A leucine on one of the target's helices, flanked by a methionine and close to a glutamate, sat in the middle of this binding site. The target was the N-acetylgalactosamine-specific IIA component of a Bacillota PTS system, and the binder was a 65-residue minibinder with two helices. All structures and binding effects here were computed, not measured.

Target sequence: MIGCIVTGHGEFAGGLAQALTMIAGEQEHFELVPFRETEPLDGFAERMKAALQRLLGQTDGVLIFTDLLGGTPFRTAMLAAAGHENVAVLTGTNLPMLIEIGLMRSAQSDVQALARTAEEAGRAGIQAARLEPGGSAPPSGAGSDDDSEGI

Starting binder: GEEERKREVRALVRRMAARLVRLRDRAVREYRAAEARGSVGEMERVKAKQKSQVRRFKERLDRAQ

Predicted complex (target, then binder):
């Protein structure tokens, strides 16, 4: 089991967590540390550290998902992660990244390998959508969802 | 080999994620239809069905990893 923290400016963490829950269901060992405009930096850092300590006591490691490289959530996460080999920090968090990790992490114990998977998932989830010339709809898949087991 | 197996598991995860999105979209539509009929019983069955589907997918994925 790998724990998760989601952090970012304003409603970033709350909005993503709600969307993740809608699609992938309830998430265990999953904490939010929102950065709010009015919050003192020391109080935010204390909440981040407390969340990380709770999760580390219950899991094999922790992934910290941040919104922006170099922002306050990212810098605070990097400081909290310092000295922990089983903690990794991600930037540019998107919903595809969280869905894949939310599905995989219960059976994972290698935080650094899962962090690389998260980066790959986030990049793969970003595409400039395009319609095919000639009025054809894009392929929806290998002919249907009927190839999936019992659903 | 082991690298091929890891690629197969990741491909499975992506297919399951895509299917969960479609199942959620269908469940929302069914819930709205039940709501329009005023059927609380059907609304609850739609929610329970989706929870069961999500749990089953997670269990299958955990076994495959």
């Amino acid at each position: 089991m790998i724990g998760c923290i989601v952090t970012g400016h304003g409603e970033f963490a709350g909005g993503l967590a709600q969307a993740l829950t809608m699609i992938a269901g309830e998430q265990e060992h999953f904490e939010l540390v929102p950065f709010r405009e009015t919050e003192p930096l020391d109080g935010f850092a204390e909440r981040m550290k407390a969340a990380l300590q709770r999760l580390l006591g219950q899991t094999d490691g922790v992934l910290i998902f941040t919104d922006l490289l170099g922002g306050t959530p990212f810098r605070t996460a990097m400081l909290a992660a310092a000295g922990h080999e089983n903690v990794a920090v991600l930037t540019g968090t998107n919903l595809p990244m969280l869905i894949e990790i939310g599905l995989m992490r219960s059976a994972q114990s290698d935080v650094q390998a899962l962090a690389r998977t998260a980066e790959e998932a986030g990049r793969a989830g970003i595409q400039a959508a395009r319609l095919e010339p000639g009025g054809s709809a894009p392929p929806s898949g290998a002919g249907s969802d009927d190839d999936s087991e019992g659903i | 080999g082991e690298e091929e197996r890891k690629r197969e598991v990741r491909a499975l995860v992506r297919r399951m994620a895509a299917r969960l999105v479609r199942l959620r979209d269908r469940a929302v539509r069914e819930y709205r239809a039940a709501e329009a009929r005023g059927s609380v019983g059907e609304m609850e069955r739609v929610k329970a069905k989706q929870k069961s589907q999500v749990r089953r997918f997670k269990e299958r994925l955990d076994r495959a990893q």

That leucine, target Leu103, was met by binder Leu20, Lys58 and Leu61. Binder Val21, Arg24, Gln50 and Val54 covered a nonpolar stretch of the target from Met22 to Ala24, while binder Arg10, Asp62 and Gln65 made polar contacts with target Glu120, Ser106 and Gln108, respectively.

The first step combined Leu20Ser, Arg22Glu and Lys58Glu, and predicted affinity went down. Binder Leu20 and Lys58 had both rested against target Leu103, and the lysine had also hydrogen-bonded to the backbone of target Glu26. Arg22 had no regular partner. The variant could not be placed reliably, so lost packing and added negative charge near an acidic target were only plausible causes.

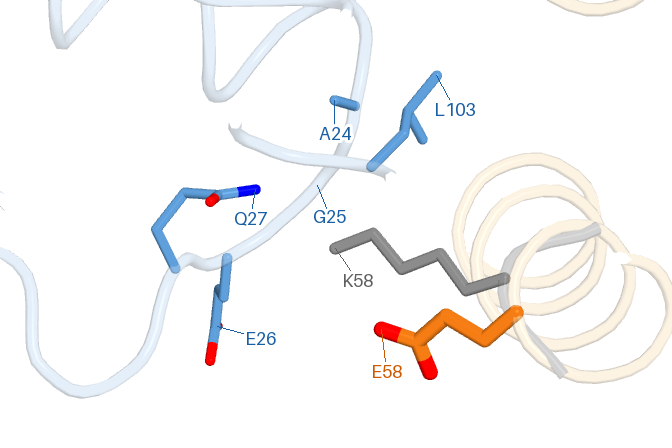
Lys58Glu laid onto the earlier pose, with the old side chain in gray, the new one in orange, and target residues including Glu26 and Leu103 in blue. Dashes in these pictures mark polar contacts in a single prediction; the description keeps to bonds found in a majority of the models.

The second step tried Arg22Lys alone, and modelled affinity came out about even with the running best, still the starting design. The lysine only grazed target Ser144 and Asp145, so the swap kept the charge and added little.

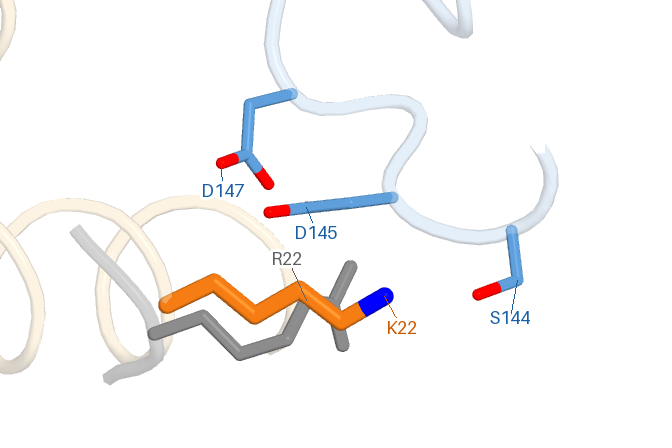
Arg22Lys beside target Ser144, Asp145 and Asp147.

Arg14Glu, Leu20Tyr and Arg24Met came next, and their computed effect on binding was unfavorable. Before the edits, binder Arg14 had brushed target Glu100, Leu20 had lain against target Leu103, and Arg24 against target Met22. No trustworthy pose emerged afterward. Charge repulsion at 14 or crowding at 20 could have contributed, but the edits were not separable.

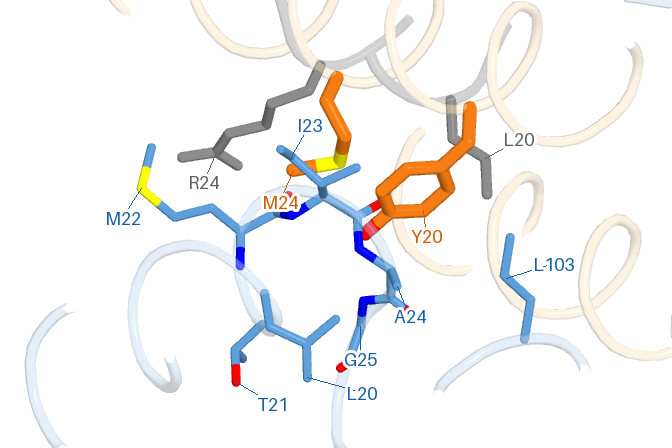
Leu20Tyr and Arg24Met laid onto the earlier pose, near target Met22, Ile23 and Leu103.

Asp62Glu made the predicted interaction neither stronger nor weaker. The aspartate had hydrogen-bonded to target Ser106, whereas the longer glutamate hardly met it, suggesting that this bond was worth little. Asp62 stayed.

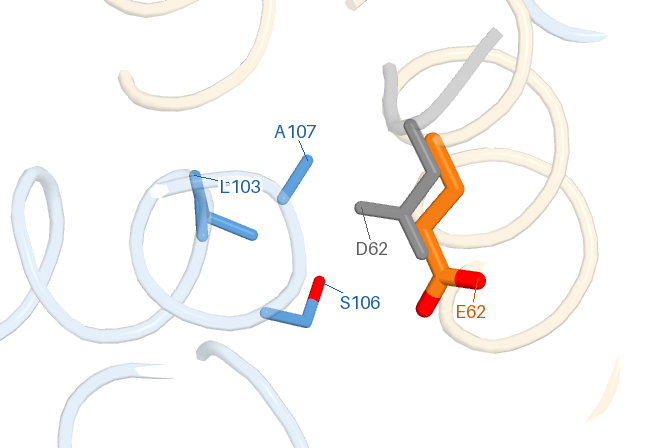
Asp62Glu with target Leu103, Ser106 and Ala107.

With Arg24Ala, predicted affinity went up. The arginine had leaned on target Met22, and the alanine settled against target Ile23 instead. A methyl group probably suited this nonpolar stretch better than a long, charged side chain that is costly to pull out of water. This variant became the running best.

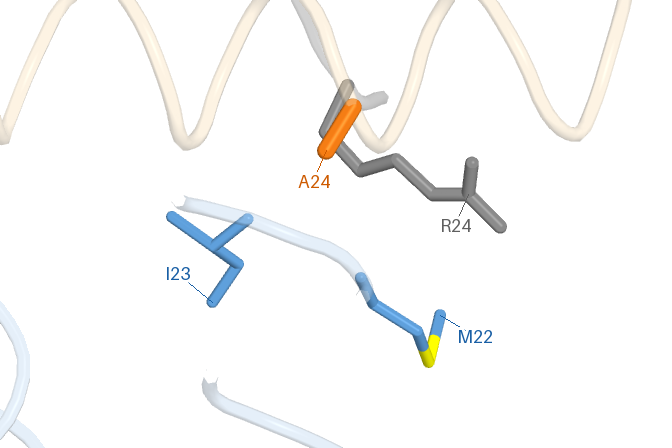
Arg24Ala next to target Met22 and Ile23.

Arg19Lys, Leu61Lys and Gln65Met together came out behind the running best in modelled affinity. Binder position 19 lost its salt bridge to target Asp147. Lys61 kept contact with target Leu103 and hydrogen-bonded to its backbone and to Ser106, but gave up the leucine's packing against Met104. Met65 still touched target Met104, yet could not replace the glutamine's hydrogen bonds to that residue's backbone and to Gln108. The binder also shifted, bringing its Val13 onto target Leu103 and its Val21 off target Ile23, so no single edit could be blamed.

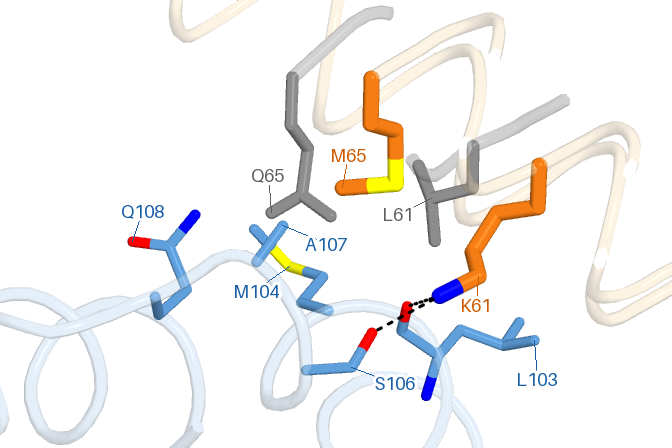
Gln65Met and Leu61Lys with target Leu103, Met104, Ser106 and Gln108.

The computed effect of Ala24Leu, Phe57Met and Asp62Ser was unfavorable. Binder Leu24 reached both target Met22 and Ile23, position 57 had no lasting contact either way, and Ser62 lost the bond to target Ser106. Elsewhere, binder Val13, Arg14 and Leu20 gained packing, but Val21 left target Ile23 and Gln65 let go of target Met104. The extra contacts apparently did not make up for those lost.

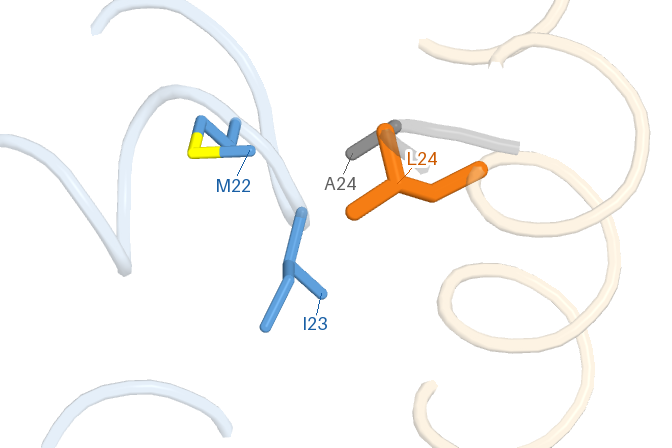
Ala24Leu against target Met22 and Ile23.

Arg19Leu on its own left the predicted interaction about as strong as before. A salt bridge to target Asp147 gave way to nonpolar contact with target Ile151, while binder Arg14 picked up a salt bridge to target Glu120. It looked like an even trade, and the edit was not kept at this step.

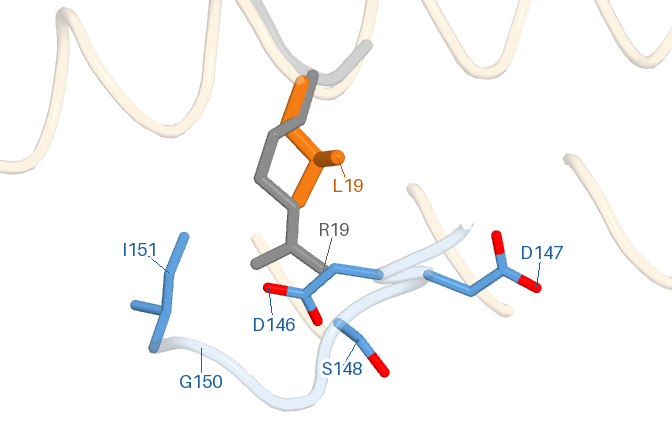
Arg19Leu near target Asp147, Ser148 and Ile151.

Predicted affinity stayed about the same with Arg56Glu. Neither side chain engaged the target consistently, which probably explained why even a charge reversal was tolerated.

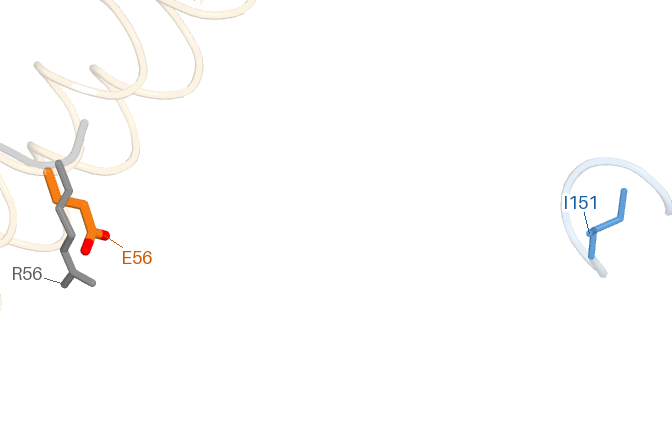
Arg56Glu shown with target Ile151.

The Leu20Trp variant came out far behind the running best in modelled affinity. The leucine had fitted against target Leu103, and with tryptophan no dependable bound arrangement was found. This step isolated position 20 and suggested that being hydrophobic was not enough there, most likely because the indole ring was too big for the space.

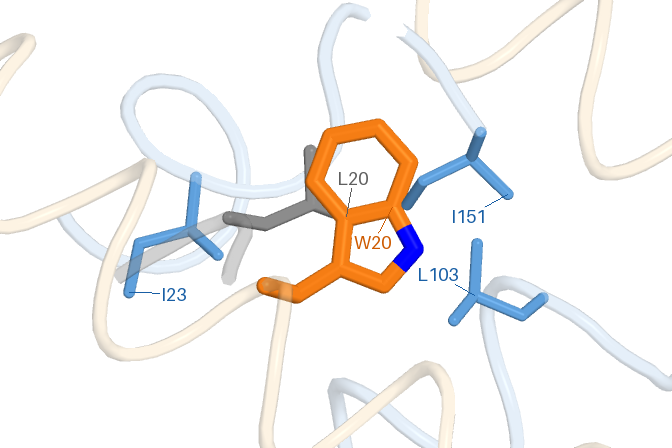
Leu20Trp with target Ile23, Leu103 and Ile151.

Leu61Val had a favorable computed effect and was carried forward. Valine touched the same target residues as leucine, Leu103 and Met104. Around it, binder Val13 gained packing against target Leu103 and Gln65 against target Gln108, although Val21 lost target Ile23. The shorter side chain may have let this end of the binder sit closer while keeping the contact nonpolar.

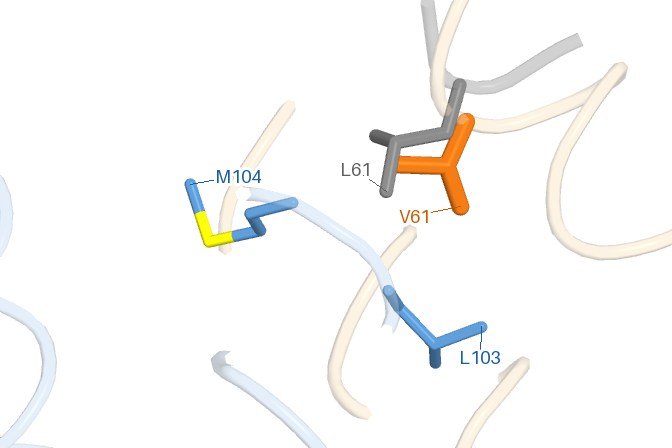
Leu61Val against target Leu103 and Met104.

Relative to that new running best, Gln53Val neither strengthened nor weakened predicted binding, and it was left out. Valine reached target Glu149, where glutamine had had no stable partner. Meanwhile, binder Leu20 moved from target Leu103 to target Ala24, and binder Gln50 lost its hydrogen bond to the backbone of target Met22. The gains and losses may have cancelled.

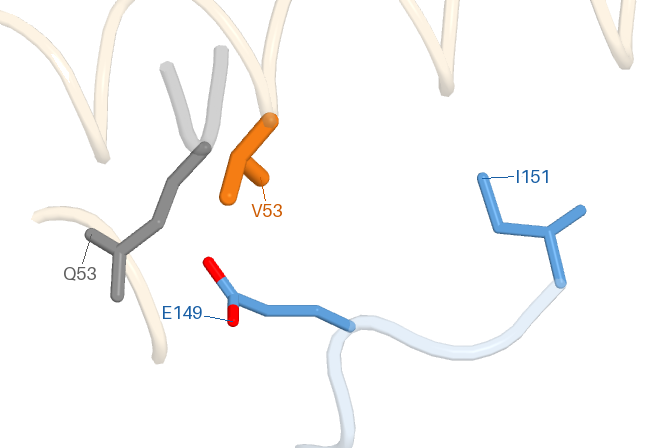
Gln53Val near target Glu149 and Ile151.

With Arg15Val, Arg19His and Arg63Tyr, predicted affinity was essentially unchanged. Binder position 15 lost a faint contact with target Ala142, position 19 exchanged packing against target Asp147 for a light touch on Ile151, and position 63 stayed out of contact. These arginines seemed dispensable, but the running best was retained.

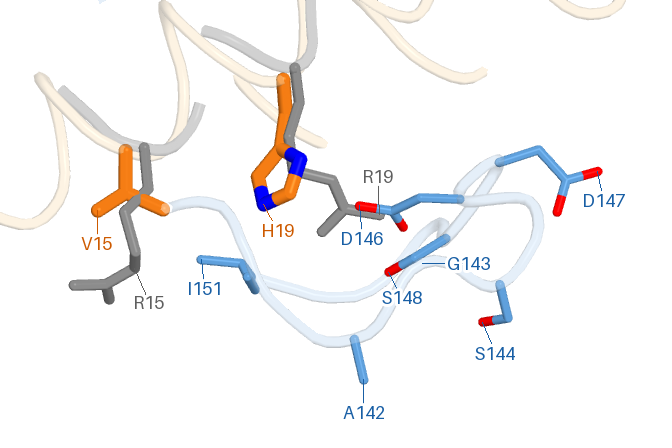
Arg19His and Arg15Val with target Ala142, Asp147 and Ile151.

The combination of Leu20Lys, Arg22Tyr and Arg60Pro fell far behind in modelled affinity. Lys20 still lay against target Leu103, Tyr22 lost a glancing contact with target Ser140, and position 60 had no partner before or after. Binder Arg14 lost a salt bridge to target Glu100 and Val61 came off target Leu103, though Lys58 gained a hydrogen bond to target Ser106. A charge in a nonpolar patch and a proline within the second helix were both reasonable suspects.

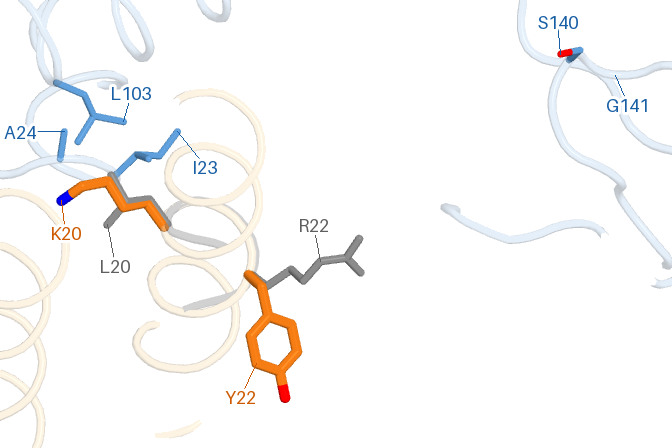
Leu20Lys and Arg22Tyr near target Ile23, Leu103 and Ser140.

Arg19Leu, Gly41Ala and Phe57Ile were computed to be favorable together, and all were kept. Leu19 left target Asp147 and skimmed Ile151, while Ile57 traded the phenylalanine's packing against target Ile151 for a slight contact with Leu103. Binder Lys58 gained a hydrogen bond to the backbone of target Ala24, as Val61 and Gln65 lost packing against target Met104 and Gln108, respectively. These contacts did not clearly explain the gain. Position 41 made no steady contact, though alanine generally stabilizes a helix better than glycine. Arg19Leu had been neutral in an earlier background, which pointed tentatively to the other edits or to the combination.

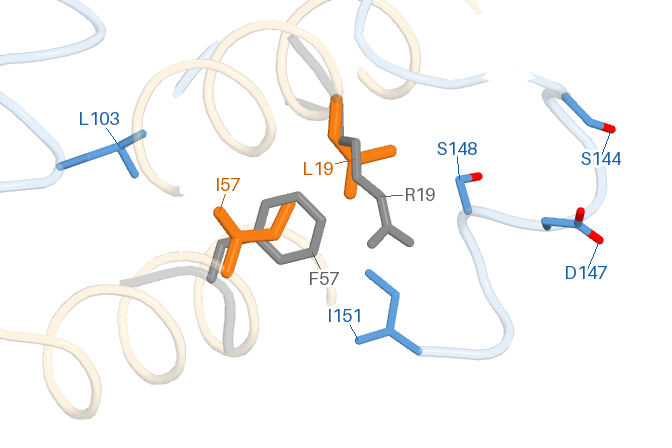
Arg19Leu and Phe57Ile with target Leu103, Asp147 and Ile151.

Ala18Thr made the predicted interaction no stronger and no weaker, and was not adopted. Neither residue held a contact with the target.

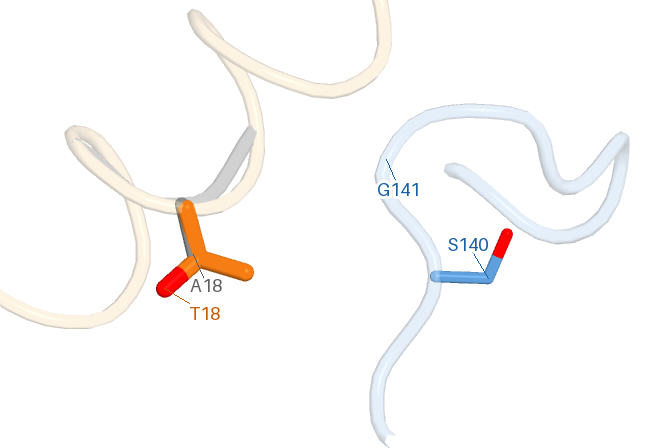
Ala18Thr shown with target Ser140 and Gly141.

The best design overall carried Arg19Leu, Arg24Ala, Gly41Ala, Phe57Ile and Leu61Val. It ranked far above the start in predicted binding, and its interface was modelled with confidence.

Final binder: GEEERKREVRALVRRMAALLVRLADRAVREYRAAEARGSVAEMERVKAKQKSQVRRIKERVDRAQ

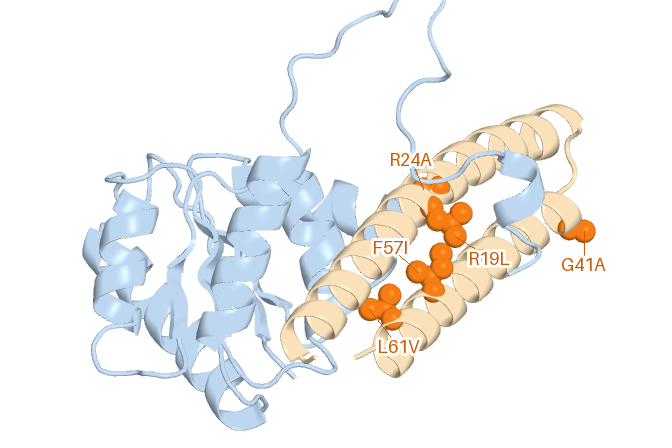
The whole final complex, with the target in pale blue, the binder in pale orange, and side chains that differ from the start as orange spheres.

Taken together, the predictions favored modestly sized aliphatic side chains around target Leu103 and Met104, supplied by binder Val13, Leu20 and Val61. Against target Ile23 and Ala24, the best design used alanine at binder position 24 and valine at 54. Polar residues surrounded this core. Binder Gln50, Lys58 and Gln65 hydrogen-bonded to the target backbone, Arg10 and Arg14 formed salt bridges in the target's Glu100 and Glu120 patch, and Arg22 and Arg26 reached target Asp145, although most of these were never tested singly.

Binder positions 18, 19, 22, 53, 56 and 62 each tolerated the single edit tried there. What the predictions argued against most clearly was a bulky aromatic at 20, and they preferred alanine to arginine at 24. On the weaker evidence of combined edits, they also discouraged polar or charged residues at 20 and 61, glutamate at 14 or 58, leucine at 24, proline in the second helix, and giving up the hydrogen bonds of Gln65.